Fitting a nanobody to the helical face of a DUF982 protein

A tryptophan sits on a helix of the target, a DUF982 domain-containing protein from Rhizobium grahamii, in a site that mixes nonpolar side chains with charged ones. The starting binder is a nanobody that meets this surface mainly through its CDR3 loop.

Target sequence: MPSPSDRRCLRPLMPDEVSIAASLLKEYCEALRCDRNGEEAEAVARDIICWLQTGVPIRERLQEIIRARD

Starting nanobody: QVQLQESGGGLVQAGDSLRLSCAASGRTSSLKTMGWFRQAPGKEREFVAASSWRTYYADSVKGRFTISRNNAKNTVYLQMNSLKPEDTAVYYCVALHLPVTEDDLGEAHFPYWGQGTQVTVSS

The predicted pose of the binder on its target:
């Protein structure tokens, strides 16, 4: 049986979380040259939302990820 | 919207080798990171290995376990050599559409989890 309870990011987003996720997605896509309107960006956006909801310090983590590309 | 299916678990003797596989389906074209966690009885889940832009291993498995990946099949593997009884655990496949650094290896970072496969190592 599939286990929806294993999805770690089930709660509804708060309005400020939506705004933060959109801003972070824009930064990520600009840095990594990802089409913001494409399938990859949609998948990344969902994962950013998960990090916001699980308490990962997403701004710091994204900055480090972008730096680590080099 | 990623489903992960582990396989390859079983009962082996200390010193044996075992290879786990995990096939991803669904939105897989942009999975940047796949990896493995494990949970021993009565313990918390712990990181084992991840394949991202770089490869990461927990200290307890370095030199014995090797993670590898076939992107064409959206499959990640964990080759486990020199198994010890303390490696006994349920092994969970994990995935993420973001790349990670060594500071992104906590369970809170991974939205997608498989159901787990049991590995039992007897002495």
């Amino acid at each position: 049986m599939p286990s929806p309870s294993d999805r770690r990011c089930l709660r509804p987003l708060m309005p400020d979380e939506v705004s933060i996720a959109a801003s972070l997605l824009k930064e990520y896509c600009e840095a990594l040259r990802c089409d913001r309107n494409g399938e990859e960006a949609e998948a990344v956006a969902r994962d950013i939302i998960c990090w916001l909801q699980t308490g990962v310090p997403i701004r710091e983590r994204l900055q480090e990820i972008i730096r680590a590309r080099d | 919207q990623v489903q992960l299916q582990e396989s390859g678990g079983g009962l082996v003797q200390a010193g044996d080798s075992l290879r786990l596989s995990c096939a991803a389906s669904g939105r897989t074209s942009s999975l940047k990171t796949m990896g493995w966690f494990r949970q021993a009885p009565g313990k918390e889940r712990e990181f084992v290995a991840a394949s991202s832009w770089r490869t990461y291993y927990a200290d307890s498995v370095k030199g014995r376990f090797t993670i590898s990946r076939n992107n064409a099949k959206n499959t990640v593997y964990l080759q486990m050599n020199s198994l010890k009884p303390e490696d006994t655990a349920v092994y969970y496949c994990v995935a993420l559409h973001l790349p990670v650094t060594e500071d992104d290896l906590g369970e809170a970072h991974f939205p997608y989890w498989g159901q787990g496969t049991q590995v039992t190592v007897s002495s």

Residues are numbered sequentially along each chain, without an antibody numbering scheme. All structures, and whether each change helps or hurts binding, come from computation and have not been checked by experiment.

The tryptophan is target Trp51, and binder Leu96, Leu98, Asp104 and His109 gather around it. One helical turn away, target Asp47 forms hydrogen bonds with binder His97 and Tyr112. Each trial alters the best design so far, called the template, and is compared with it.

Trial 1, D103S, is predicted to be deleterious. Binder residue 103, in CDR3, only grazes target Arg61 as aspartate, and Arg61 and Glu64 as serine. The cost may be indirect, since binder Thr101 loses its hydrogen bond to target Arg61, while binder Pro99 and Asp104 stop packing against target Tyr28 and Trp51, respectively.

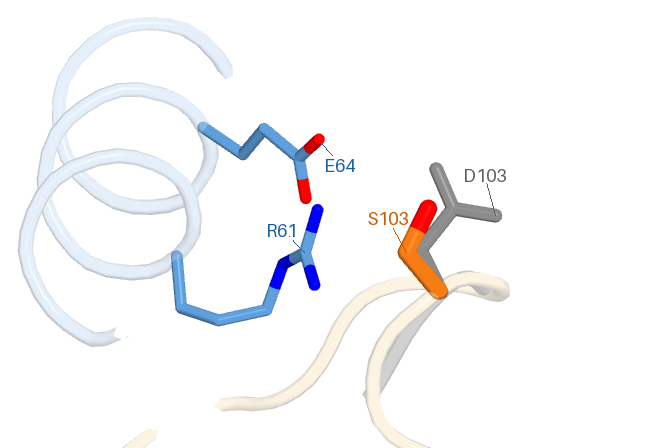
D103S beside target Arg61 and Glu64, with the old side chain in gray, the new one in orange and target residues in blue. The close-ups each come from a single predicted structure, whose polar contacts are dashed; a bond that most other predictions lack is treated as absent in the text.

Trial 2 combines S29E/H97F/D104K and is predicted to be neutral, so the template stays. In CDR1, Glu29 brings a like charge near target Glu39. Binder Phe97 keeps the backbone hydrogen bond to target Asp47 but loses the side-chain one, along with contact with target Val44. Binder Lys104 gives up both target Trp51 and a salt bridge to Arg61. Binder Glu102 pairs with that arginine instead, which may offset the losses.

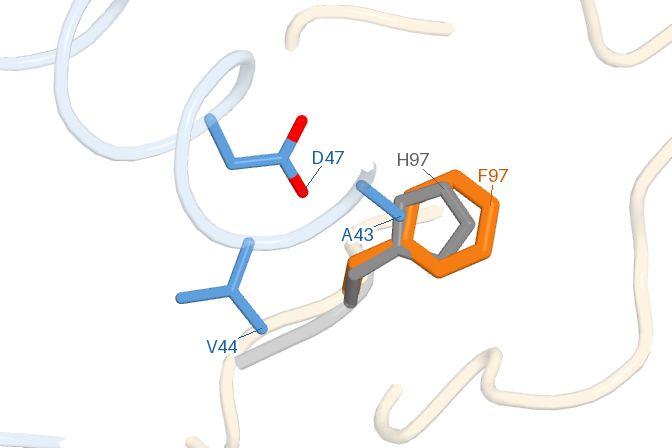
H97F with target Ala43, Val44 and Asp47.

With S29Y/L96E/A108L in trial 3, computed binding goes down sharply. The variant cannot be placed reliably on the target, so its contacts are unknown. Binder Leu96 had rested against target Asp47 and Trp51, where a glutamate could repel the aspartate, but the three substitutions cannot be judged separately.

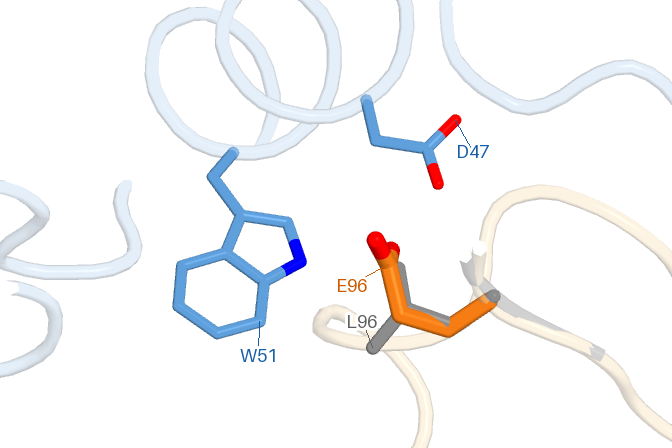
L96E laid onto the template's pose, with target Asp47 and Trp51.

Trial 4, P111V, leaves computed binding about level and is not retained. This CDR3 valine touches target Cys50, as the proline does, and also reaches Asp47. Binder His97 and Tyr112 each lose a hydrogen bond to that aspartate, while binder Leu98 gains one through its backbone and meets target Leu62. The exchanges appear to cancel.

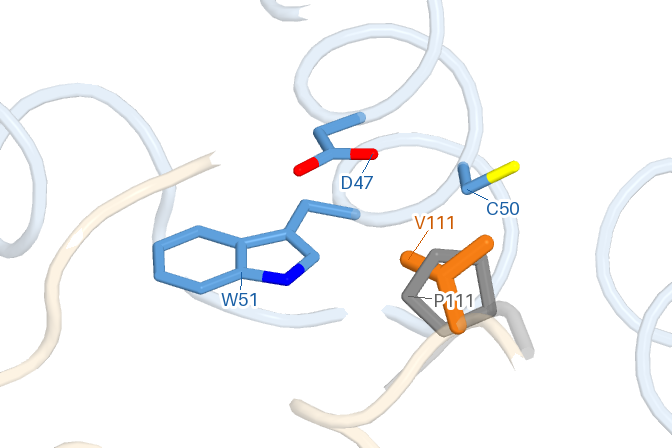
P111V with target Asp47, Cys50 and Trp51.

Trial 5 makes R27L/D103S/A108K, and the variant is predicted to bind more tightly. In CDR3, Lys108 keeps the alanine's backbone hydrogen bond to target Thr54, adds another to Arg8, and lies against Thr54 and Val56, as its long hydrocarbon stem allows. Binder Ser103 remains peripheral. Replacing Arg27 in CDR1 removes a salt bridge to target Glu42 and contacts with Glu39 and Ala43, and binder Glu107 loses its salt bridge to target Arg8. Those links seem dispensable in this combination, which becomes the template.

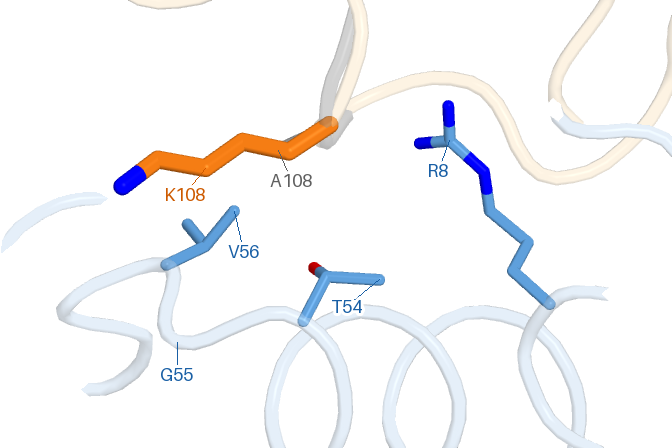
A108K with target Arg8, Thr54, Gly55 and Val56.

Trial 6, K108M/F110H/P111S, is predicted to diminish binding greatly. Binder Met108 holds none of the lysine's contacts. Binder His110 touches target Thr54 in place of the phenylalanine's backbone hydrogen bond to Arg8, and binder Ser111 leaves target Cys50. The nanobody shifts on the target, suggesting that this stretch of CDR3 helps set its orientation.

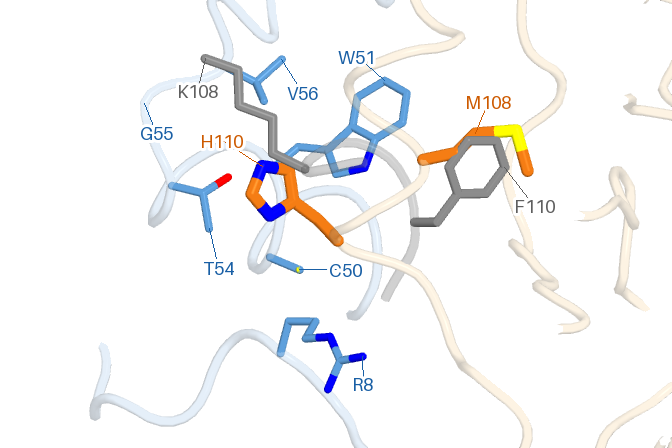
F110H and K108M with target Arg8, Cys50, Trp51, Thr54, Gly55 and Val56.

In trial 7, L98T is predicted to be strongly deleterious. Binder Leu98 nestles among target Tyr28, Val44, Asp47 and Trp51. Threonine still reaches all but Asp47, yet it is shorter and more polar and probably fills this largely hydrophobic space poorly. Nearby, binder Pro99 lets go of target Tyr28, and binder Thr101 of target Arg61 and Ile65.

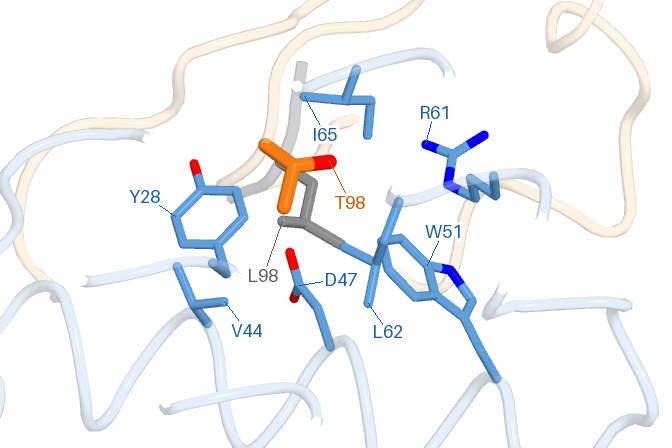
L98T among target Tyr28, Val44, Asp47, Trp51, Arg61, Leu62 and Ile65.

Trial 8 introduces L96Y, and the variant is predicted to bind far more weakly. No dependable model of the complex emerges. A reasonable inference is that the space the leucine occupies against target Asp47 and Trp51 cannot take a large, rigid ring.

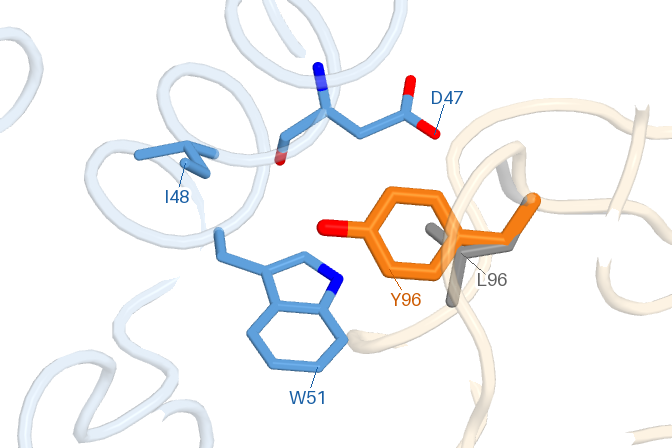
L96Y laid onto the template's pose, with target Asp47, Ile48 and Trp51.

After F110W in trial 9, computed binding goes down steeply. Binder Phe110 makes a backbone hydrogen bond to target Arg8, whereas tryptophan merely brushes that residue. Binder Tyr112 also loses its hydrogen bond and packing with target Asp47. The larger ring may displace the end of CDR3, at a cost that new contacts elsewhere do not repay.

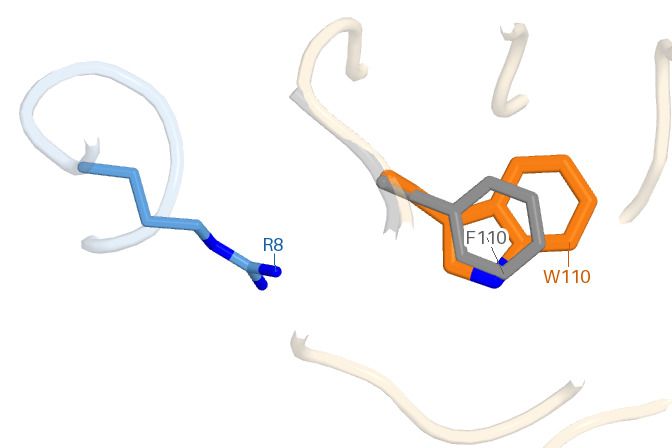
F110W beside target Arg8.

Trial 10, R54K/L98Y/V100A, is predicted to be highly deleterious, and the variant's position on the target is uncertain. In the template, Arg54 of CDR2 has no stable contact and Val100 of CDR3 only skims target Ile65. Crowding by tyrosine at the well-enclosed binder position 98 is therefore the likeliest cause, though it is not tested alone.

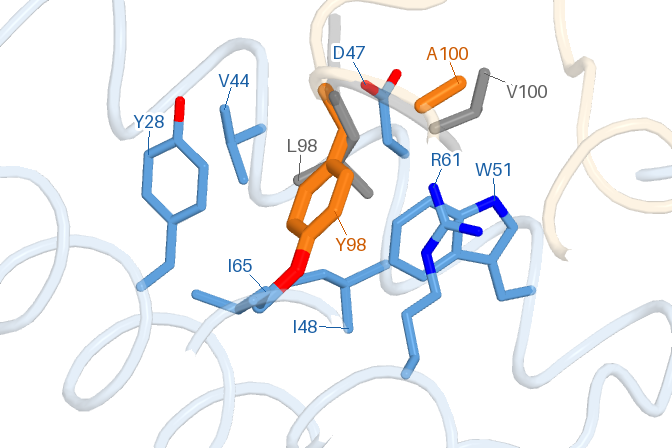
L98Y and V100A with target Tyr28, Val44, Asp47, Ile48, Trp51, Arg61 and Ile65.

Trial 11, the reversion K108A, is predicted to diminish binding. Alanine retains the backbone hydrogen bond to target Thr54 but loses the one to Arg8, as well as the packing against Thr54 and Val56. Binder Thr101 and Asp104 each lose a contact too. Because it isolates one substitution from trial 5, this result supports a contribution from the lysine itself, plausibly through its reach.

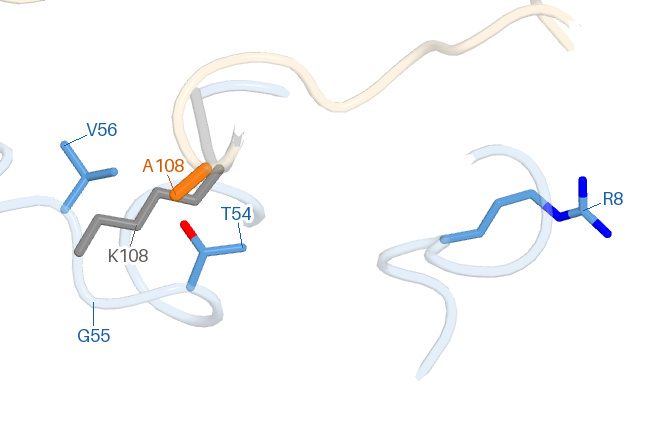
K108A with target Arg8, Thr54, Gly55 and Val56.

The L96T variant of trial 12 is predicted to bind more weakly. Threonine offers target Asp47 a hydrogen bond but gives up the leucine's packing against Asp47 and Trp51, and binder Thr101 loses its hold on target Arg61 and Ile65. Nonpolar contact appears to be worth more here than an added polar bond.

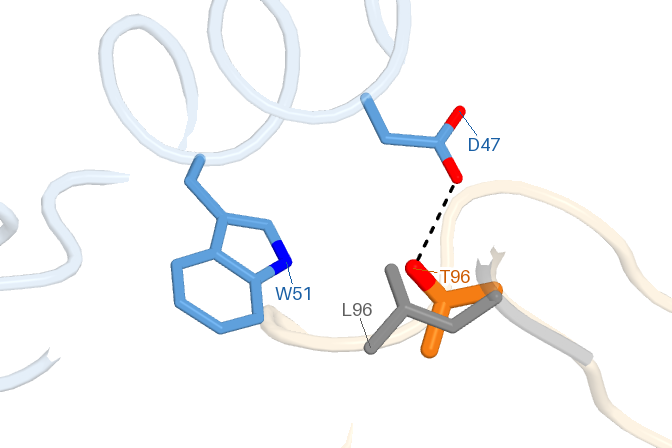
L96T with target Asp47 and Trp51.

Trial 13 places S29P in CDR1, and computed binding goes down. The serine rests against target Glu40, while proline has no lasting contact. Binder Ser30 takes over at Glu40 and binder Leu27 meets target Ala43, but binder Tyr112 loses its packing with target Asp47. Proline's constrained backbone may rearrange the loop unfavorably.

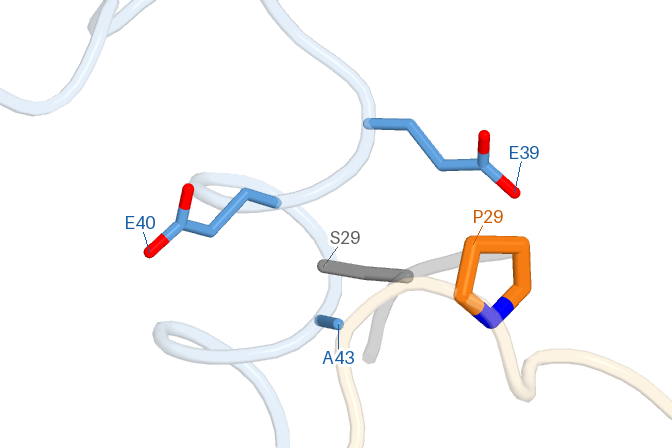
S29P with target Glu39, Glu40 and Ala43.

In trial 14, S103Y is predicted to boost binding. Like serine, the tyrosine makes only glancing contact with target Arg61. Its binder neighbor Asp104 gains packing against target Ile65, but the contacts offer little further explanation. Tyr103 joins the template.

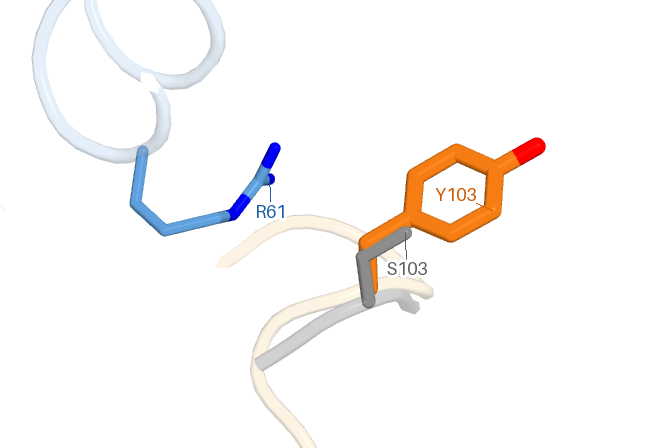
S103Y beside target Arg61.

Trial 15, R54Y, is predicted to be deleterious. This CDR2 position lies at the rim of the interface, where arginine just reaches target Asp70 and tyrosine just reaches Ala68. Such faint contacts do not account for the result, and the arginine stays.

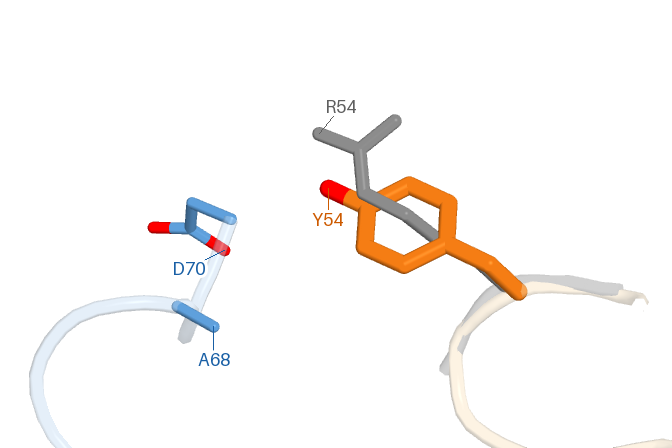
R54Y with target Ala68 and Asp70.

With L96I in trial 16, computed binding goes up, and the substitution is kept. Isoleucine lies against target Asp47 and Trp51 just as leucine does, while binder Asp104 and Trp113 lose contact with target Ile65 and Ser5, respectively. No new contact explains the gain. Isoleucine preserves size and hydrophobicity, so its different branching may simply fit better.

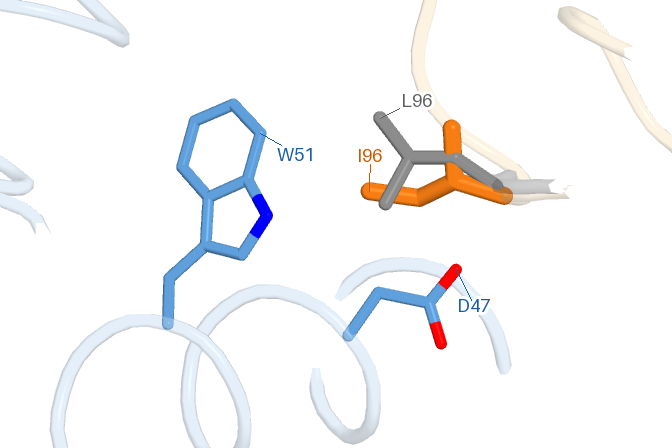
L96I with target Asp47 and Trp51.

This last template is the best design overall. It carries R27L/L96I/D103Y/A108K relative to the starting nanobody and is predicted to bind far more tightly, with a confidently modelled interface.

Final nanobody: QVQLQESGGGLVQAGDSLRLSCAASGLTSSLKTMGWFRQAPGKEREFVAASSWRTYYADSVKGRFTISRNNAKNTVYLQMNSLKPEDTAVYYCVAIHLPVTEYDLGEKHFPYWGQGTQVTVSS

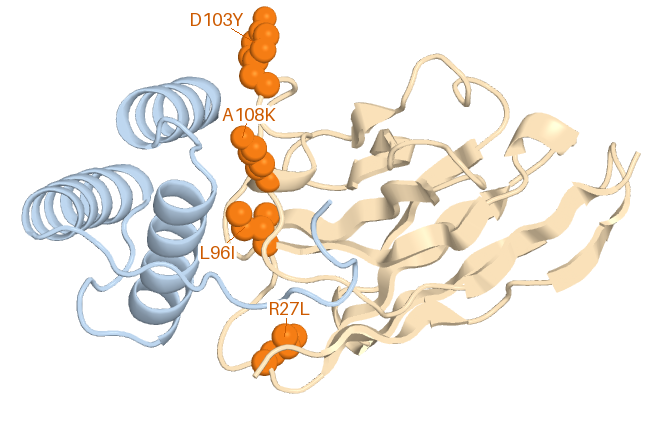
The final complex, with the target in pale blue, the binder in pale orange and side chains that differ from the start as orange spheres.

The predictions favor a binder that covers target Trp51 and its neighbors with medium-sized aliphatic side chains: isoleucine at binder position 96, and leucine at 98, reaching target Tyr28, Val44 and Leu62. They also favor lysine over alanine at binder position 108, beside target Thr54 and Val56, and, for less clear reasons, tyrosine over serine at 103 and arginine over tyrosine at 54.

Around this core, binder His97 and Tyr112 hydrogen-bond to target Asp47, and binder Thr101 and Asp104 engage target Arg61, although the neutral trials suggest that these polar links can be traded. Binder Trp53, Pro99 and His109 add packing in the model but are never varied. The substitutions to avoid, on these predictions, are small polar or bulky aromatic residues at binder positions 96 and 98, tryptophan in place of Phe110, and proline in place of Ser29.